Interviewer: What surface does the binder cover on this target, a macro domain-containing protein from Myxococcales?

Designer: A mostly helical face, where exposed valines lie among charged side chains. The binder is a helical minibinder of 91 residues. All structures and binding changes here are computed, and no measurement confirms them.

Interviewer: The target sequence is: MPTTFVKGDLFEDTKDVPSPRAFAFAADCSGAMDKGIAVAFKKRWPAFAEAYRARAEAGKMQLGDVFMWRDGDVVVYALGIQHGEKKAKVSTLARALETMATRAEGDGVTRITLPRIGAGKGGIDPARVKRVLVETGVVSPVALVVFEQFVRRAPAP

The starting binder, our first parent sequence, is: SIEDADEEDAAEEEEELRNAPPENREEERLIMKWRRILRRLVLAYLAVVARYGPHSPESIAALAELKRQAAPLTRVYRRKKRRIARRRARA

This is the structural model for those sequences.
Amino acid sequence: MPTTFVKGDLFEDTKDVPSPRAFAFAADCSGAMDKGIAVAFKKRWPAFAEAYRARAEAGKMQLGDVFMWRDGDVVVYALGIQHGEKKAKVSTLARALETMATRAEGDGVTRITLPRIGAGKGGIDPARVKRVLVETGVVSPVALVVFEQFVRRAPAP
Amino acid sequence: SIEDADEEDAAEEEEELRNAPPENREEERLIMKWRRILRRLVLAYLAVVARYGPHSPESIAALAELKRQAAPLTRVYRRKKRRIARRRARA
């Protein structure tokens, strides 16, 4: 399935997506979720954040690894892309996306929603990120939907 | 630059092959070979999108052609990934 790129709020604008609602984000292998989009994931799914931290503390999150967590209709994939302040590699992203897509079929997932993978300090060039996302979507048994802009619709309560 | 990005991509791919478990290396090499072919097809598509916009007739046609050319690669790729996954589960 070709990867689609949309604008909107990946949490609010996907409530009508067929179950299970799957999300993925670029995670720090340390288990930290105190920066970027990870903060929003932690706020929404505190149990996911606890499980991910425990996995990282157990030494089970290396670059390229994927952690899957499920709670009812929701599936979350943490993609081990970052390790502290070190420069993230596009090959790590490609490997993590490939692993996620292969696993997602077996998890009963048909569509995965992702935020923009950032190009901040130590990030990956946006053009290379887009290329890899398109490549992955072409061979993937599951659809990838990328929200290019995390648009705030309302302040958090 | 594009040339610098290609060299960086190639260097990263070679490092990953060296780090792959020995029993998976030949299949990982083949997957990298097919991914490089796919990359060229994707770059051609993205060039059309950049020129004409993603919803243009040109981009729609280019996407259909990408999918047609990639279809054999997709089947081979999925089969090899499943085989590697089965070996990993046994280890």

How do they meet?

Designer: The binder's first helix offers acidic side chains to the target's K87, K89, R95, R128 and R131. Its second lies against the target's R131, V134 and E135, and its third reaches P2, E98, V138 and V139.

Interviewer: What does R35Y+L38E do in the first trial?

Designer: It is predicted to bind far more weakly, with no reliable pose. In the parent's second helix, R35 grazes the target's A94 and E135, while L38 rests against E135. A glutamate at 38 could repel that acid, but the trial cannot separate the two mutations.

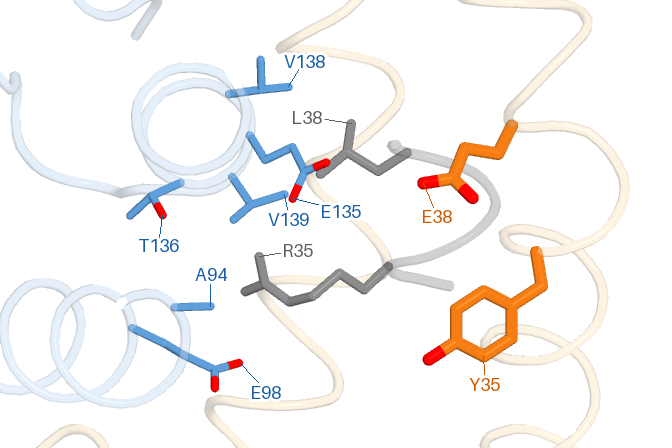
R35Y+L38E on the parent's pose near target A94, E135 and V139, with old side chains gray, new ones orange and target residues blue. Here and below, any dashes link polar atoms that lie close in one sampled model; a bond that most other predictions lack is treated as absent in the text.

Interviewer: And D9N, in the first helix?

Designer: Predicted binding is about the same. Aspartate forms salt bridges with the target's R128 and R131, whereas neutral asparagine only brushes S91. The binder's E12 also loses its bridge to R128. These exposed charge pairs may contribute little, since water competes for them.

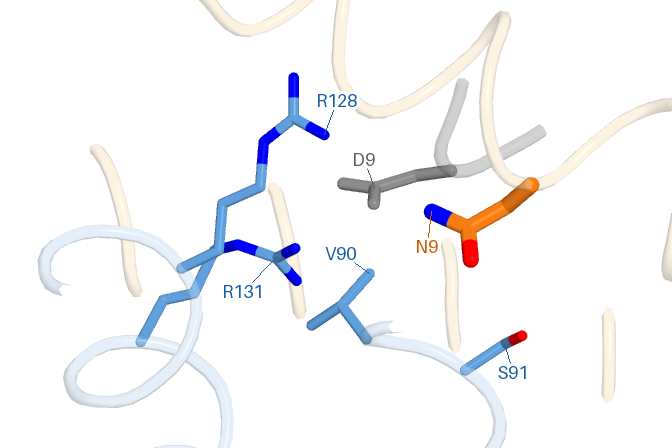
D9N with target S91, R128 and R131.

Interviewer: How does Y45M+L66W fare?

Designer: It is a much poorer predicted binder and has no trustworthy placement. The parent's Y45, in the second helix, covers the target's V134, and L66, in the third, covers V138. Tryptophan may be too large, or methionine may replace the ring badly, or both.

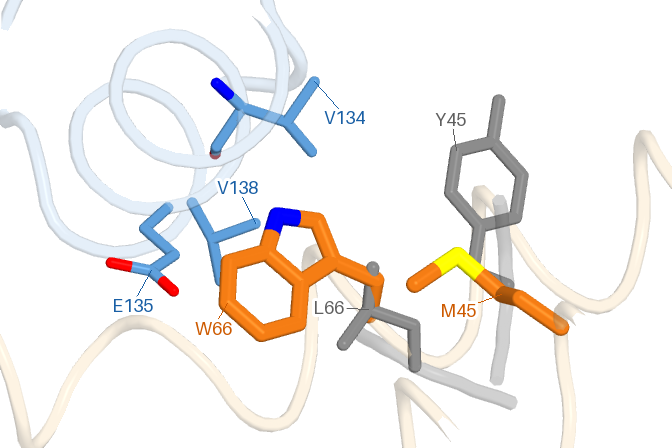
Y45M+L66W on the parent's pose, with target V134 and V138.

Interviewer: What about shortening an acid with E8D?

Designer: The prediction hardly moves. In the first helix, E8 pairs with the target's K87 and R128, while the shorter aspartate only skims R128. The binder's V42 gains contact with target R131. Those salt bridges appear dispensable.

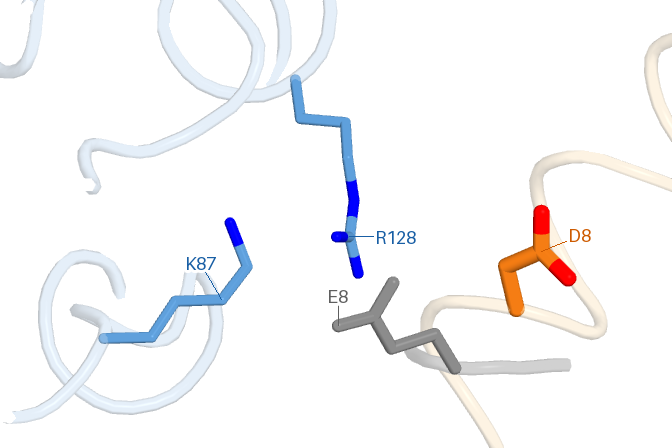
E8D with target K87 and R128.

Interviewer: What happens with L38Y?

Designer: It is predicted to bind much more weakly. Leucine fits against the target's E135, but with tyrosine no dependable pose emerges. This mutation stands alone, so position 38 is itself sensitive, probably because there is too little room for a rigid ring.

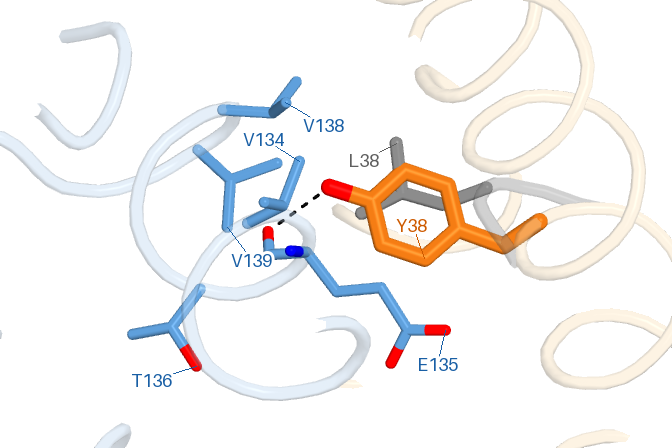
L38Y with target E135, V138 and V139.

Interviewer: And its neighbor, with R39S?

Designer: Predicted binding stays level. The binder's R39 lies against the target's R131, putting like charges together. Serine removes that repulsion and hydrogen bonds to target R131 and E135. Elsewhere, binder V42 gains R131 and binder E8 loses its bridge to K87. The tidier local chemistry brings no net gain, so the parent sequence stays.

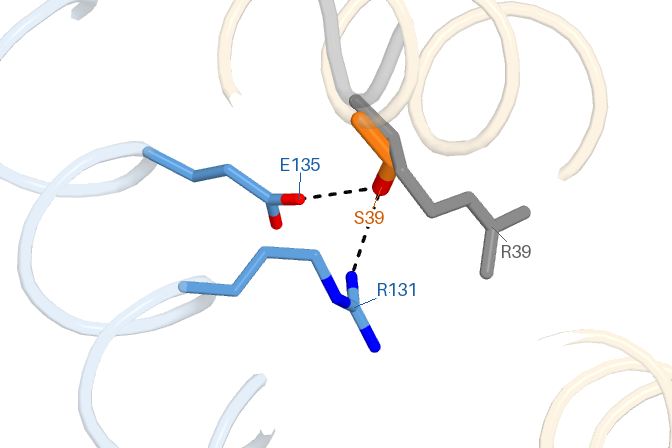
R39S with target R131 and E135.

Interviewer: What comes of Y45L+L63A?

Designer: This one is a poorer predicted binder. Y45 covers the target's V134, and L63, in the third helix, touches P2. Neither smaller replacement keeps a steady contact, and the binder's E8 loses its bridge to K87. Lost nonpolar packing is the likely cost, though I cannot divide it between the two.

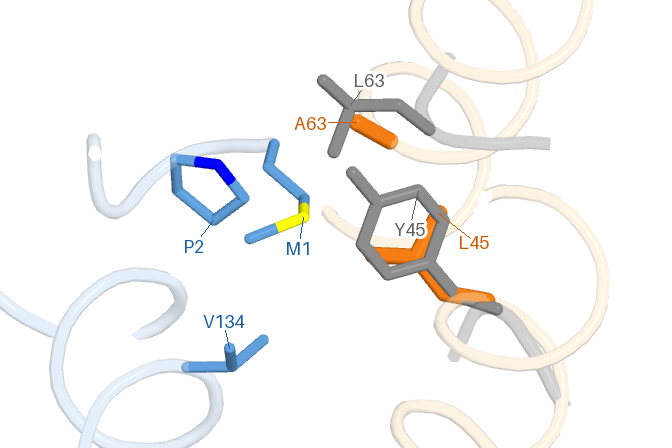
Y45L+L63A with target M1, P2 and V134.

Interviewer: Does R18V change anything?

Designer: Predicted binding is essentially unchanged. Neither arginine nor valine at this first-helix position makes lasting contact with the target, which probably explains the indifference.

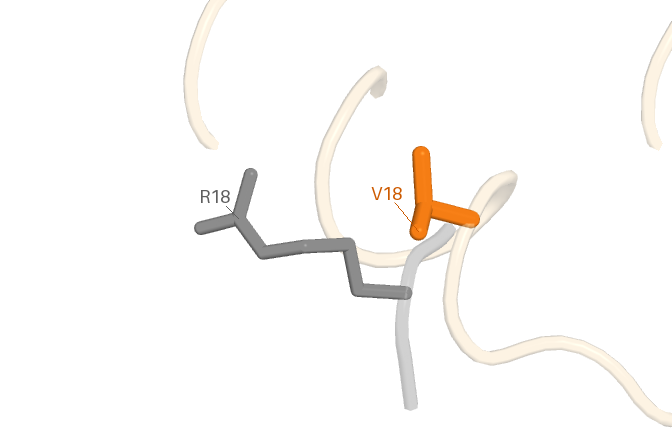
R18V, with no target residue close enough to be drawn.

Interviewer: How about L38E+L43E?

Designer: It is predicted to bind far more weakly, and its position on the target is uncertain. These second-helix leucines lie against the target's E135 and R131. A glutamate near R131 might look attractive, but charged residues have nonpolar stems that leucine can cover. Burying acids there may be costly, though neither mutation is isolated.

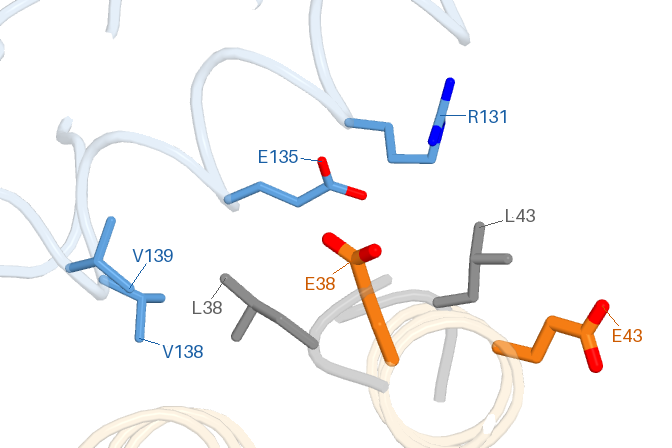
L38E+L43E on the parent's pose, with target R131 and E135.

Interviewer: What does E12Q do?

Designer: It is an equally good predicted binder, or nearly so. In the first helix, E12 bridges to the target's R128, touches K89 and hydrogen bonds with V90 and S91. Glutamine loses the bridge but keeps K89 and a bond to the S91 backbone, so the charge seems optional.

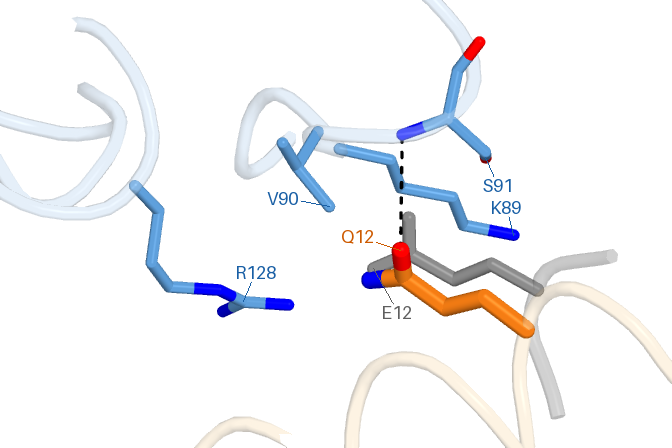
E12Q with target K89, V90, S91 and R128.

Interviewer: And lengthening an acid with D9E?

Designer: That is predicted to bind more tightly, and it becomes the parent sequence. Glutamate keeps the salt bridges to the target's R128 and R131, and now also nestles against V90 and R128, although binder E12 loses its R128 bridge. Since D9N made little difference, I infer that the added reach and packing matter more than charge alone. Glutamate also generally suits a helix better than aspartate.

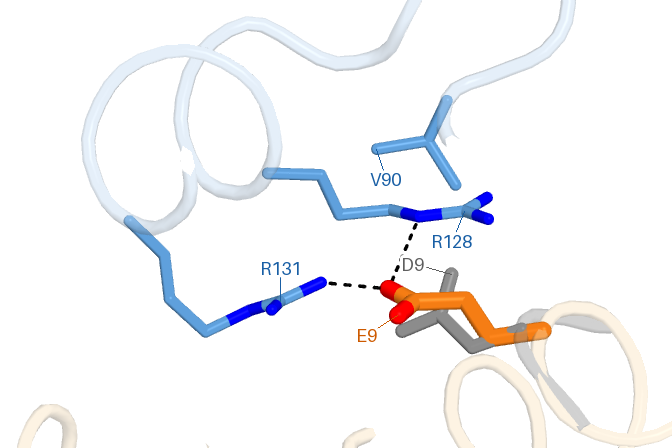
D9E with target V90, R128 and R131.

Interviewer: On that parent, what does K81T do?

Designer: It leaves predicted binding about where it was. K81, in the third helix, touches the target's T102 and pairs with E105. Threonine contacts E98 instead, while binder R82 takes over E105 and R78 reaches V139. Those neighbors may compensate, although binder R88 also nears the like-charged target R95.

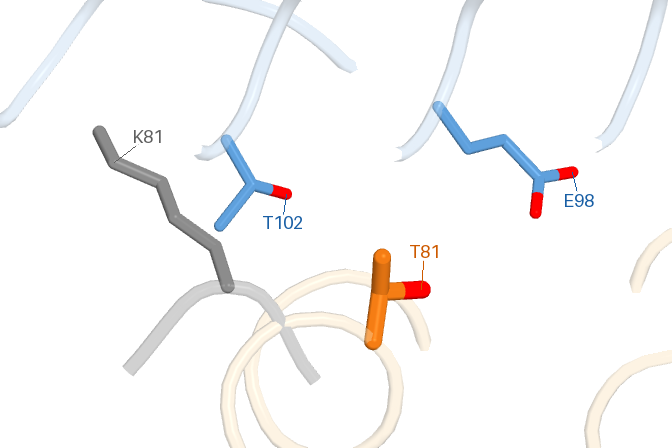
K81T with target E98 and T102, the old binder laid onto the new pose.

Interviewer: And E8D+K81M?

Designer: There is no appreciable predicted change. Aspartate gives up the bridges to the target's K87 and R128, and methionine trades T102 and E105 for E98. Again binder R82 picks up E105, while L38 and R78 meet target V139. Both mutated positions look tolerant.

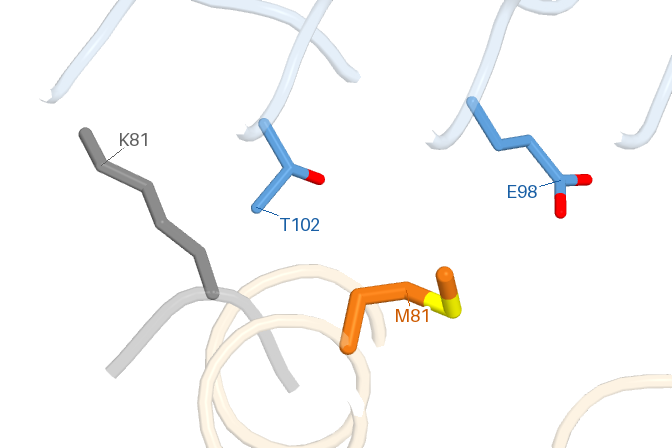
K81M with target E98 and T102, the old binder laid onto the new pose.

Interviewer: What about E12T?

Designer: It is predicted to bind about as tightly as the parent sequence. Threonine rests on the target's S91, giving up glutamate's K89 contact and backbone hydrogen bond. Binder E15 and E16 lose their bridges to K89 and R95, while A5 and L46 gain contact with R128 and K130. This polar edge seems able to rearrange cheaply.

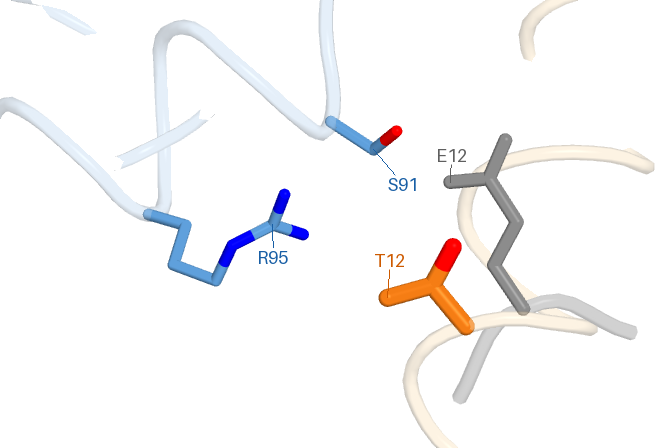
E12T with target S91 and R95, the old binder laid onto the new pose.

Interviewer: How does L43I+L66F turn out?

Designer: It is predicted to bind more weakly. Isoleucine still meets the target's R131 and phenylalanine still meets V138, but binder Y45 comes off V134. New contacts appear with target E135, V138 and V139, so the contacts give no clear explanation. The altered shapes may shift how the helices sit.

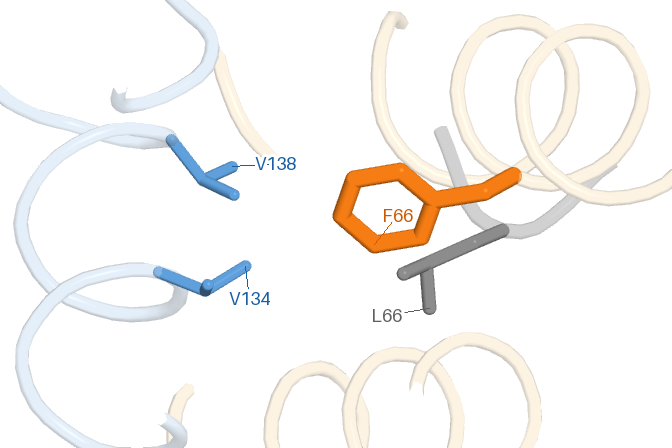
L66F with target V134 and V138, the old binder laid onto the new pose.

Interviewer: What is the outcome for V42W?

Designer: A far poorer predicted binder, without a convincing pose. V42 sits in the middle of the second helix's contact face, against the target's V134 and E135. Valine allows a close approach, and tryptophan probably props the helices apart.

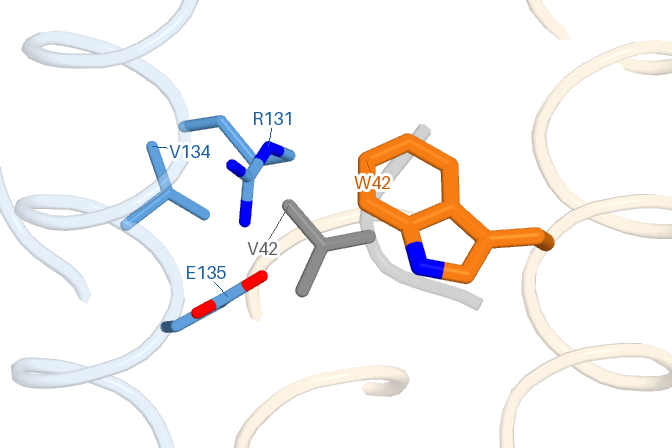
V42W on the parent's pose, with target R131, V134 and E135.

Interviewer: And E9A+R35Y?

Designer: It is predicted to bind much more weakly, and no pose is credible. Alanine cannot make E9's contacts with the target's V90, R128 and R131, while tyrosine replaces an arginine that grazes A94. Both trials containing R35Y fare badly, which casts suspicion on it, but it never appears alone.

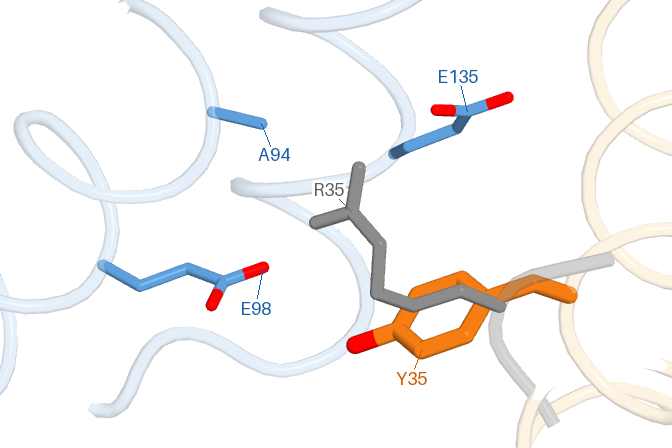
R35Y with target A94, E98 and E135.

Interviewer: What does I31R+L46F do?

Designer: It is predicted to bind far more tightly and becomes the parent sequence. Both positions are in the second helix. Where leucine touches only the target's R131, phenylalanine spreads across K130, R131 and V134. At 31, isoleucine brushes target E98, while arginine sits near the like-charged R95. Binder W34 and R35 gain packing with V139 and A94. Binder E12 regains R128 but leaves K89 and S91, and E15 loses K89. The ring's broader coverage is the more plausible cause, but neither mutation is tested alone.

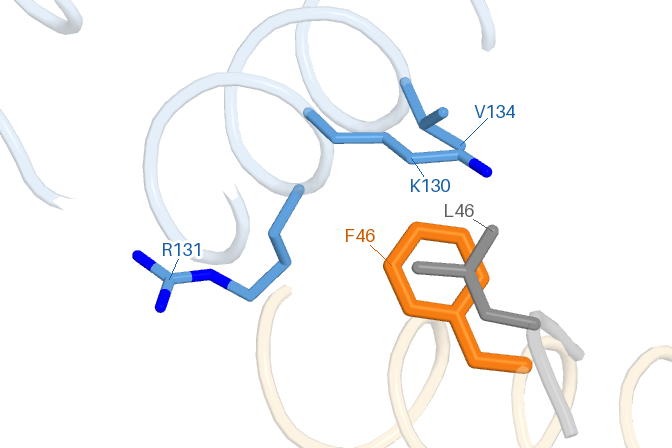
L46F with target K130, R131 and V134.

Interviewer: Which design is best overall?

Designer: The one carrying D9E+I31R+L46F, a far better predicted binder than the start, with a confidently modelled interface. Its sequence is: SIEDADEEEAAEEEEELRNAPPENREEERLRMKWRRILRRLVLAYFAVVARYGPHSPESIAALAELKRQAAPLTRVYRRKKRRIARRRARA

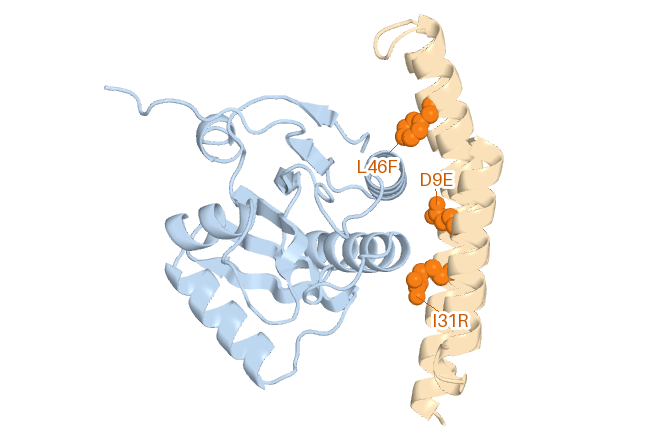
The final complex, with the target pale blue, the binder pale orange and side chains that differ from the start as orange spheres.

Interviewer: So what does this target want from a binder?

Designer: The predictions favor closely fitted nonpolar side chains over the target helix running from K130 to V139. On the binder, that means leucine at 38 and compact valine at 42, with L43, Y45, L63 and L66 best retained, although those are only changed in pairs. They also favor glutamate at 9, reaching the target's V90 and R131, and phenylalanine at 46 in the company of R31.

Binder positions 8, 12, 18, 39 and 81 tolerate the replacements tried, so individual salt bridges at the rim seem to matter less than central fit. The predictions argue against large rings at 38 or 42 and, less certainly, against acids at 38 and 43, rings at 35 or 66, and trimming 45 and 63.